Refining a minibinder against thiamine phosphate synthase

The binder covers a patch of Tistrella thiamine phosphate synthase where leucine-bearing strands meet proline-rich loops, edged with aspartates and arginines. The 70-residue minibinder lays its second and third helices across this surface.

Target: MLITDRGRQGPPRPALLGGLKRGDLVIFRDYDAPDRPLLGRLWRRLTRARGIGLLVAGDRRLALALDADGQHLPGHRLRRPEIRHLPRPLPASAAVHDRRDLVRARRRGADLLLISPVLPTRSHPGARVLGPLRFRALARQTDRPVVALGGMDQSRMRQLHPCRNLAGFAAIDAFGRAD

Starting binder: MDVYESFYKRVERYLKSRKSRSSGDKSEDKSLRERARRIIKYLKKGDYSPEEVRKILDKFLFFFKIIYKR

Here is the predicted structure of the unmutated complex.
């Protein structure tokens, strides 16, 4: 699962999807992009051409306008009061950092949980992370599929097993090819 | 066959086809069935056209096949 970040990745282009396959997901974040709708249309075009699903973070109306495959609920959206009834139901992922977020995500009907931060990153040295044990402890508390985010790549997935509901990992930089 | 019954049968068929993993799969199967029923209940209460309902249910089935693929 690819997390978008315009500043780290540059403009949307095929090379950024090099490590993804049909049936993988992209989460379009880029909340502060000057022309976020245009950036979203570029990601929708790229992902559709490759059979990759698109989730739009934080803006349900944009998700509908782009014909996205679902929405992503960031942590701050889980922790605030929300309008309970939306005009059209969408598949949803949610950011989960602890048990409170897990409970909130379940209440919001999230279908997929991104548990973060799991492992240390160079971007945030010294920041506290869950580690494999706390990741597994959170994952055991739900029957929903879970995805690991933070310091992840394919080889580091080994540290998280056993975990019966582990669906994969998410990253910003782990899927790009050199172009 | 009505669109909701078709959707639920497609969910059941999918769950049957993915069976090869640990006992945890049964908890996920139950959770997915409950989610599918809630989606159906929500759509029946709304003023959605049959084409809108089909599109929404197709999106959920596609998403379920992605996130439960292991």
């Amino acid at each position: 699962m690819l997390i978008t970040d315009r500043g780290r990745q540059g403009p949307p282009r095929p090379a950024l999807l090099g490590g993804l396959k049909r049936g993988d997901l992209v989460i379009f974040r880029d909340y502060d992009a000057p022309d976020r709708p245009l950036l979203g249309r570029l990601w929708r075009r790229l992902t559709r051409a490759r059979g990759i699903g698109l989730l739009v973070a934080g803006d349900r109306r944009l998700a509908l306008a782009l014909d996205a495959d679902g929405q992503h609920l960031p942590g701050h959206r889980l922790r605030r009061p929300e309008i309970r009834h939306l005009p059209r139901p969408l598949p949803a992922s949610a950011a989960v950092h602890d048990r409170r977020d897990l409970v909130r995500a379940r209440r919001r009907g999230a279908d997929l949980l991104l548990i973060s931060p799991v492992l240390p990153t160079r971007s945030h040295p010294g920041a506290r992370v869950l580690g494999p044990l706390r990741f597994r402890a959170l994952a055991r508390q739900t029957d929903r599929p879970v995805v690991a985010l933070g310091g992840m790549d394919q080889s580091r997935m080994r540290q998280l097993h056993p975990c019966r509901n582990l669906a994969g990992f998410a990253a910003i930089d782990a899927f790009g090819r050199a172009d | 066959m009505d669109v909701y019954e078709s959707f639920y049968k497609r969910v059941e068929r999918y769950l049957k086809s993915r069976k090869s993993r640990s006992s945890g799969d049964k908890s996920e199967d139950k959770s997915l069935r409950e989610r599918a029923r809630r989606i159906i209940k929500y759509l029946k209460k709304g003023d959605y056209s049959p084409e809108e309902v089909r599109k929404i249910l197709d999106k959920f089935l596609f998403f379920f096949k992605i996130i439960y693929k292991r």

All structures and outcomes here come from computed predictions, not from measurements. Each variant is compared with the parent sequence, the best design up to that point, and swaps are always in the binder.

Tyr48Phe with Ile66Trp: a predicted worse binder. Phe48, in a loop, rests against the target's Arg88 and Pro89 but lacks the hydroxyl that bonded to the Pro87 backbone. In the third helix, Ile66 lay against the target's Gly23 and Leu25, whereas Trp66 reaches Met1, Leu112 and Val147 and hydrogen-bonds to Asp24. The broader contact does not rescue the pair.

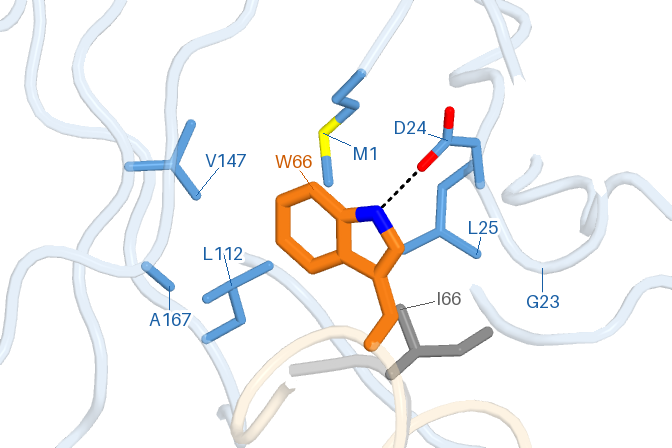
Ile66Trp near the target's Met1, Asp24, Leu25 and Leu112, with the old side chain gray, the new one orange and target residues blue. These views use one predicted model apiece and draw its polar contacts as dashes; the text follows the consensus of the predictions, so the two can differ.

The complex formed by the target and the binder bearing Lys55Glu and Phe63Ala is likely far looser than with the parent sequence. No reliable binding pose emerges. Lys55 had no lasting contact, but Phe63, in the third helix, nestled among the target's Leu25, Leu55, Pro91, Ala92 and Leu112. Alanine probably leaves that hydrophobic hollow unfilled, although the charge reversal could contribute.

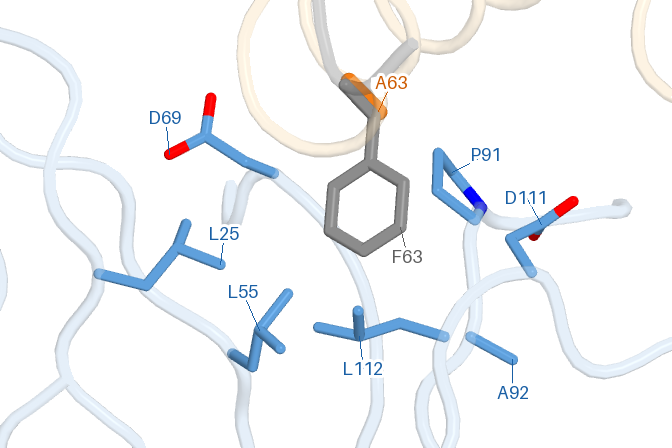
Phe63Ala amid the target's Leu25, Leu55, Pro91 and Leu112.

Predicted binding after Arg35Lys and Tyr48Met is about the same. In the second helix, Lys35 preserves arginine's salt bridge to the target's Asp111 and hydrogen bond to the Gly109 backbone. Met48 touches the target's Arg88 and gives up the bond to Pro87, so losing that bond may not explain the first variant. Neither swap is kept.

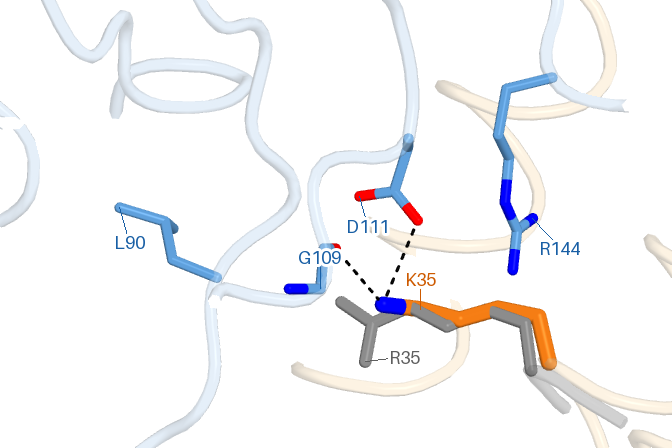
Arg35Lys beside the target's Gly109, Asp111 and Arg144.

Lys59Leu with Phe64Met is expected to weaken binding greatly. The model cannot place this variant with confidence. Both sites lie in the third helix, where Phe64 only grazed the target's Asp111, while Lys59 formed a salt bridge with Asp67 and bonded to the Ala68 backbone. Leucine can do neither, making it the likelier cause.

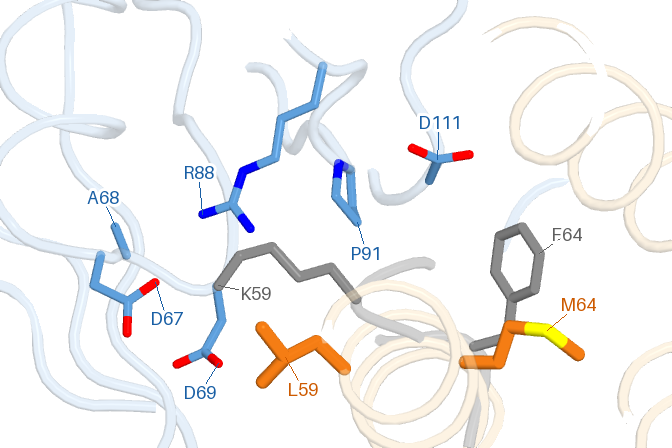
Lys59Leu and Phe64Met with the target's Asp67, Ala68, Pro91 and Asp111.

Carrying Glu28Gln, Arg35Lys, Tyr42Phe and Lys59Ile, the binder is predicted to bind far worse than the parent sequence. Again the pose is uncertain. Glu28 made little contact and Lys35 was tolerated earlier. Phe42 cannot make tyrosine's bond to the target's Leu86 backbone, and Ile59 removes the charge facing Asp67, a suspect shared with the previous variant.

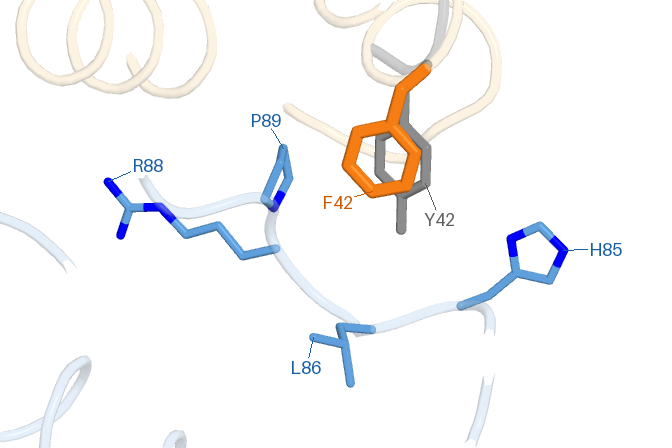
Tyr42Phe, laid onto the earlier design's pose, near the target's Leu86 and Pro89.

Phe60Glu with Arg70Asn: a far worse binder by prediction. No convincing complex forms. Phe60, in the third helix, covered the target's Pro89, Leu90 and Pro91, and the terminal Arg70 lay against Asn165. A carboxylate on that nonpolar stretch would be costly to strip of water, though the two swaps cannot be separated.

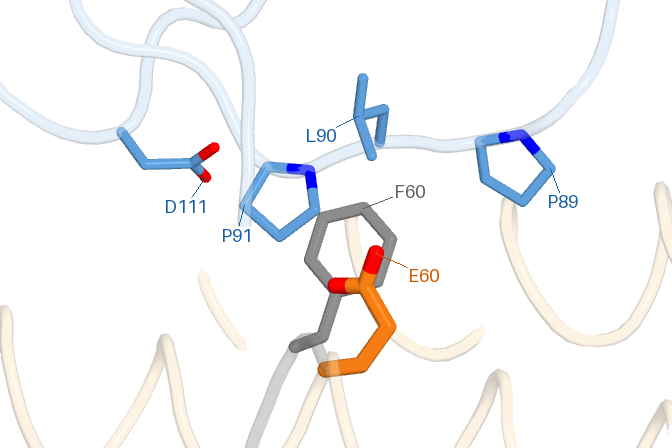
Phe60Glu against the target's Pro89, Leu90 and Pro91.

With Leu43Met and Lys55Tyr, the complex is likely no tighter or looser than with the parent sequence. Met43, in the second helix, leans on the target's Pro89 as leucine did. Tyr55 adds a hydrogen bond to the target's Asp67, while the binder's Tyr42 loses its bond to Leu86. These changes may cancel, and the parent sequence stays.

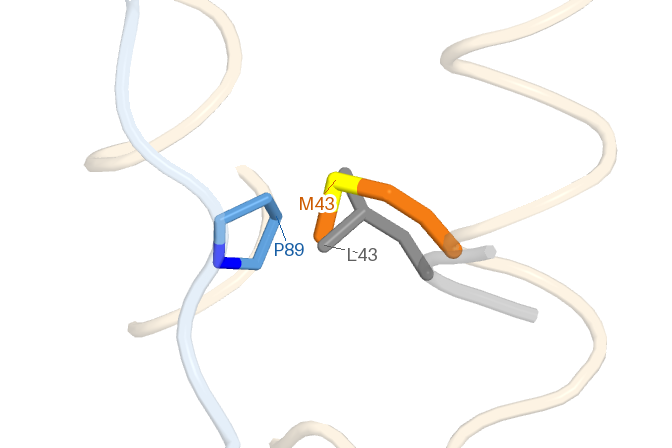
Leu43Met next to the target's Pro89.

Modelled binding after Ser27Thr, Glu28Tyr, Ile66Phe and Arg70Ile is much weaker. Thr27, like serine, only brushes the target's Asp143, and Tyr28 meets Asn165, which Ile70 leaves. Phe66 reaches toward the target's Met1, Leu112 and Val147, much as tryptophan did, while the binder's Ile67 loses hold of Asp111 and Leu112. A large ring here may displace its neighbor.

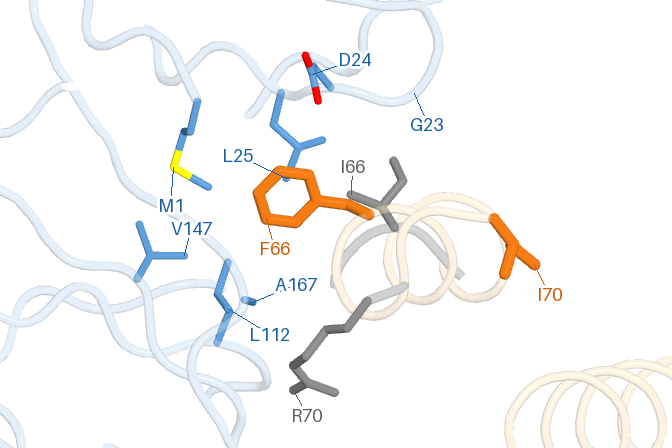
Ile66Phe and Arg70Ile with the target's Met1, Leu25, Leu112 and Val147.

Tyr68Val with Arg70Ile is expected to weaken binding sharply. The binder finds no dependable position. Tyr68, ending the third helix, rested on the target's Pro145, and Arg70 on Asn165. The shorter replacements may fail to reach them, and valine also suits a helix poorly.

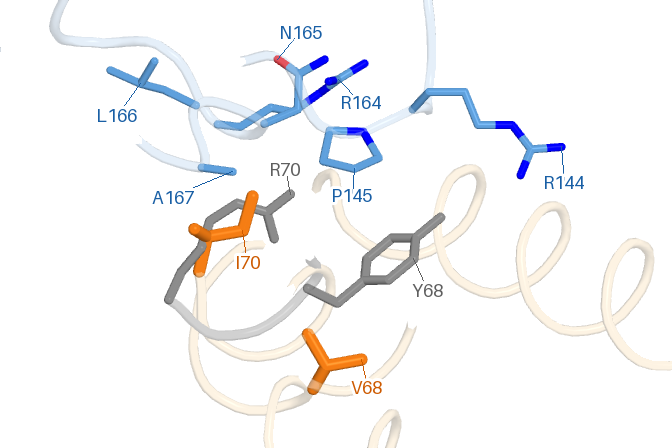
Arg70Ile and Tyr68Val near the target's Pro145, Arg164 and Asn165.

Carrying Ser31Glu, Leu43Phe, Phe60Leu and Lys69Leu, the binder is computed to bind far worse than the parent sequence. Its placement is unresolved. Ser31 had hydrogen-bonded to the target's Arg144, Leu43 and Phe60 had shared Pro89, and Lys69 had skimmed Arg22 and Gly23. Reshaping both side chains around the proline may spoil the fit, but no single swap can be blamed.

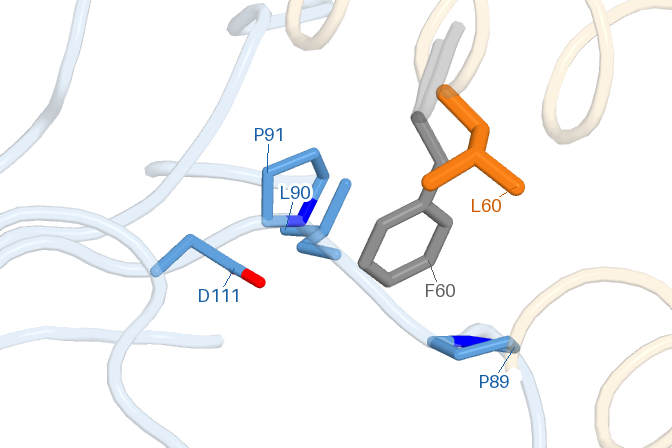
Phe60Leu against the target's Pro89, Leu90 and Pro91.

Arg13Glu, Ser27Arg, Phe62Lys and Lys69Arg: a predicted better binder. Phe62, in the third helix, lay against the target's Gly53 and Asp69, and Lys62 now forms a salt bridge with that aspartate. Arg69, in the tail, gains a hydrogen bond to the target's Arg22 backbone. Glu13 makes no lasting contact, and Arg27 approaches the like charge of the target's Arg164. The new polar bonds plausibly help, and all four swaps enter the parent sequence.

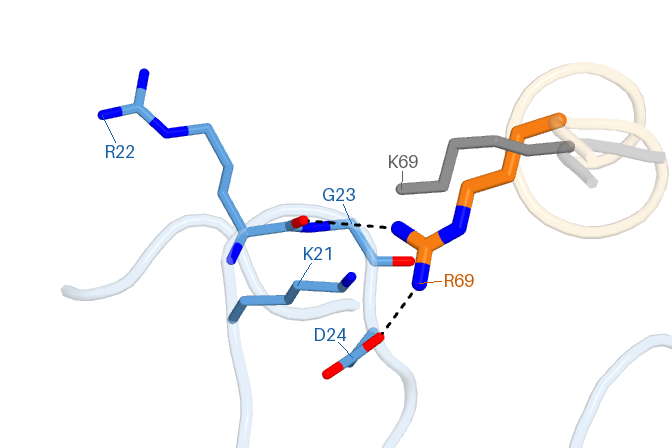
Lys69Arg beside the target's Arg22, Gly23 and Asp24.

The complex with the binder bearing Glu28Met and Val53Ala is likely tighter than with the parent sequence. In the second helix, Glu28 had come to rest on the target's Asn165, and Met28 also covers Pro145. A flexible, nonpolar chain should suit the proline ring. Ala53, like valine, makes no stable contact, though an indirect effect is possible. Both swaps are carried forward.

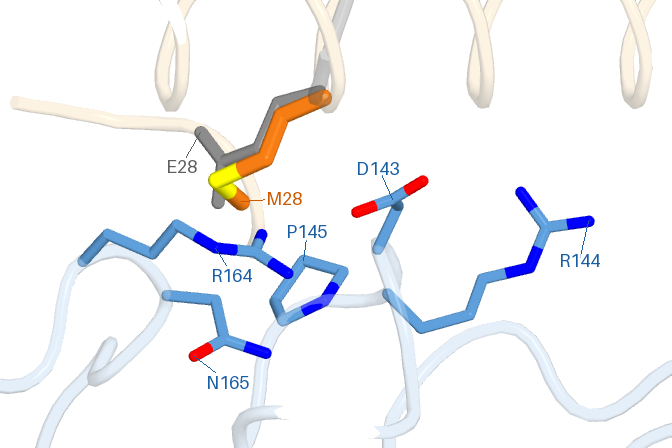
Glu28Met near the target's Pro145 and Asn165.

Computed binding after Lys9Arg and Tyr42Glu is essentially unchanged. Position 9, in the first helix, stays off the interface. Tyr42 lay along the target's Leu86, Pro87 and Pro89 and bonded to the Pro87 backbone, all of which Glu42 gives up. The contacts do not explain this tolerance, and neither swap is adopted.

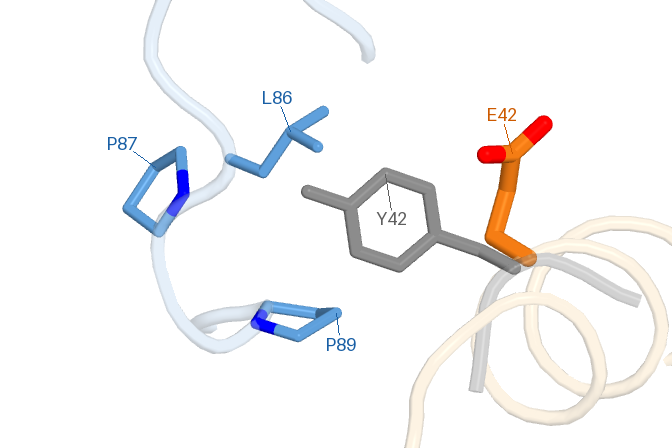
Tyr42Glu facing the target's Leu86, Pro87 and Pro89.

Met28Leu with Lys55Arg is expected to leave binding about as it is. Leu28 keeps the target's Asn165 but loses Pro145, and Arg55 finds no steady partner. The binder's Ser31 gains a hydrogen bond to the target's Asp143 backbone, perhaps compensating. The parent sequence is retained.

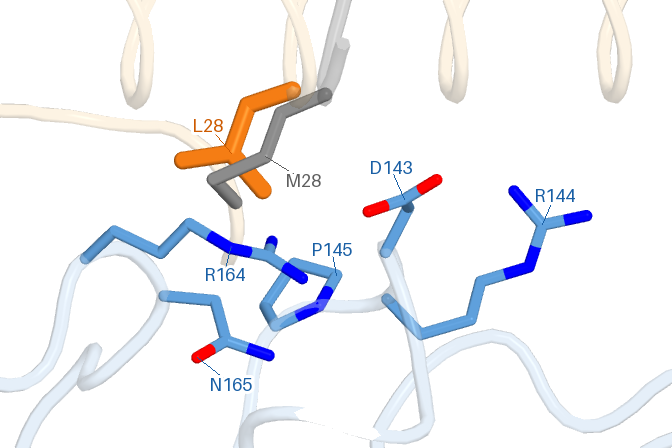
Met28Leu near the target's Asp143, Pro145 and Asn165.

Carrying Arg10Lys and Phe60His, the binder is predicted to bind better than the parent sequence. Position 10 has no lasting target contact. His60 keeps a flat ring against the target's Leu90 and Pro91, which neither glutamate nor leucine could offer, but releases Pro89. The binder's Met28 spreads onto the target's Asp143 and Arg164, while Ser31 loses its bonds to Arg144. The source of the gain is unclear, and both swaps are kept.

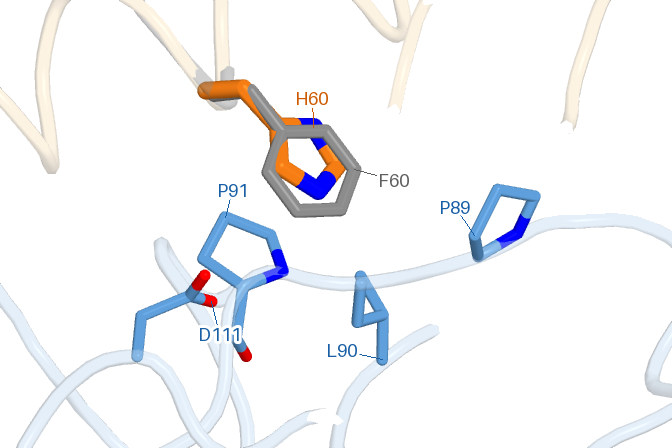
Phe60His against the target's Pro89, Leu90 and Pro91.

Lys59Asn with Ile67Tyr: a much worse binder in the model. Asn59, short and neutral, loses the salt bridge to the target's Asp67 and the bond to Ala68. Tyr67 keeps isoleucine's contacts with the target's Leu112 and Pro145, drops Asp111 and extends to Met1, Leu25 and Ala167. The ring may crowd the site, but the lost charge also fits the earlier swaps at position 59.

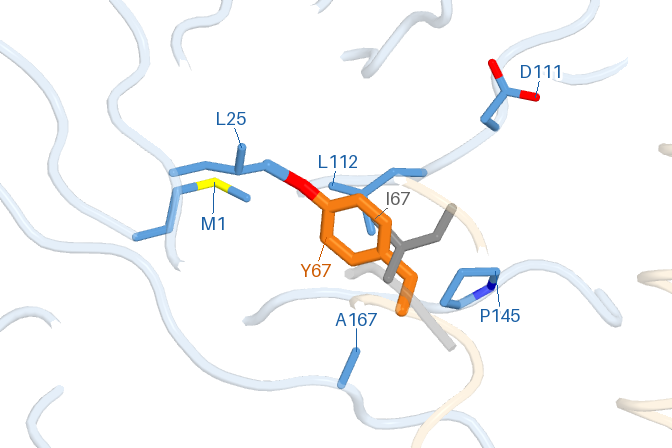
Ile67Tyr among the target's Met1, Leu25, Leu112 and Pro145.

The best design combines Arg10Lys, Arg13Glu, Ser27Arg, Glu28Met, Val53Ala, Phe60His, Phe62Lys and Lys69Arg. It is predicted to bind far better than the starting binder, with a confidently modelled interface.

Final binder: MDVYESFYKKVEEYLKSRKSRSSGDKRMDKSLRERARRIIKYLKKGDYSPEEARKILDKHLKFFKIIYRR

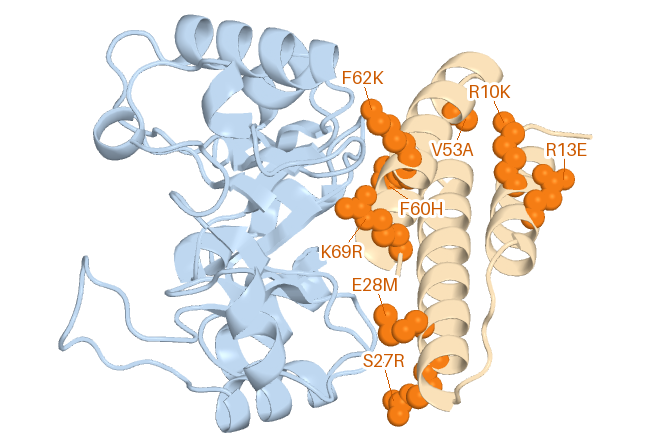
The whole final complex, with the target pale blue, the binder pale orange and side chains that differ from the start as orange spheres.

The predictions favor a hydrophobic center ringed by positive charges, with the caution that no swap was tested alone. The center has the binder's Phe63 among the target's leucines, isoleucines at 66 and 67, a flat ring at 60, and Tyr68 and Met28 against the target's Pro145. Around it, the binder's Lys59 pairs with the target's Asp67, Lys62 with Asp69, and arginine or lysine at 35 with Asp111. In the final model, the binder's Arg27 and Arg69 also pair with the target's Asp143 and Asp24.

Binder positions 42, 43, 48 and 55 tolerate some change. The predictions argue against shrinking Phe63, removing the charge at 59, placing glutamate or leucine at 60, and putting large rings at 66 or 67. Replacing Arg70 also calls for care, since every variant that does so is predicted to bind far worse.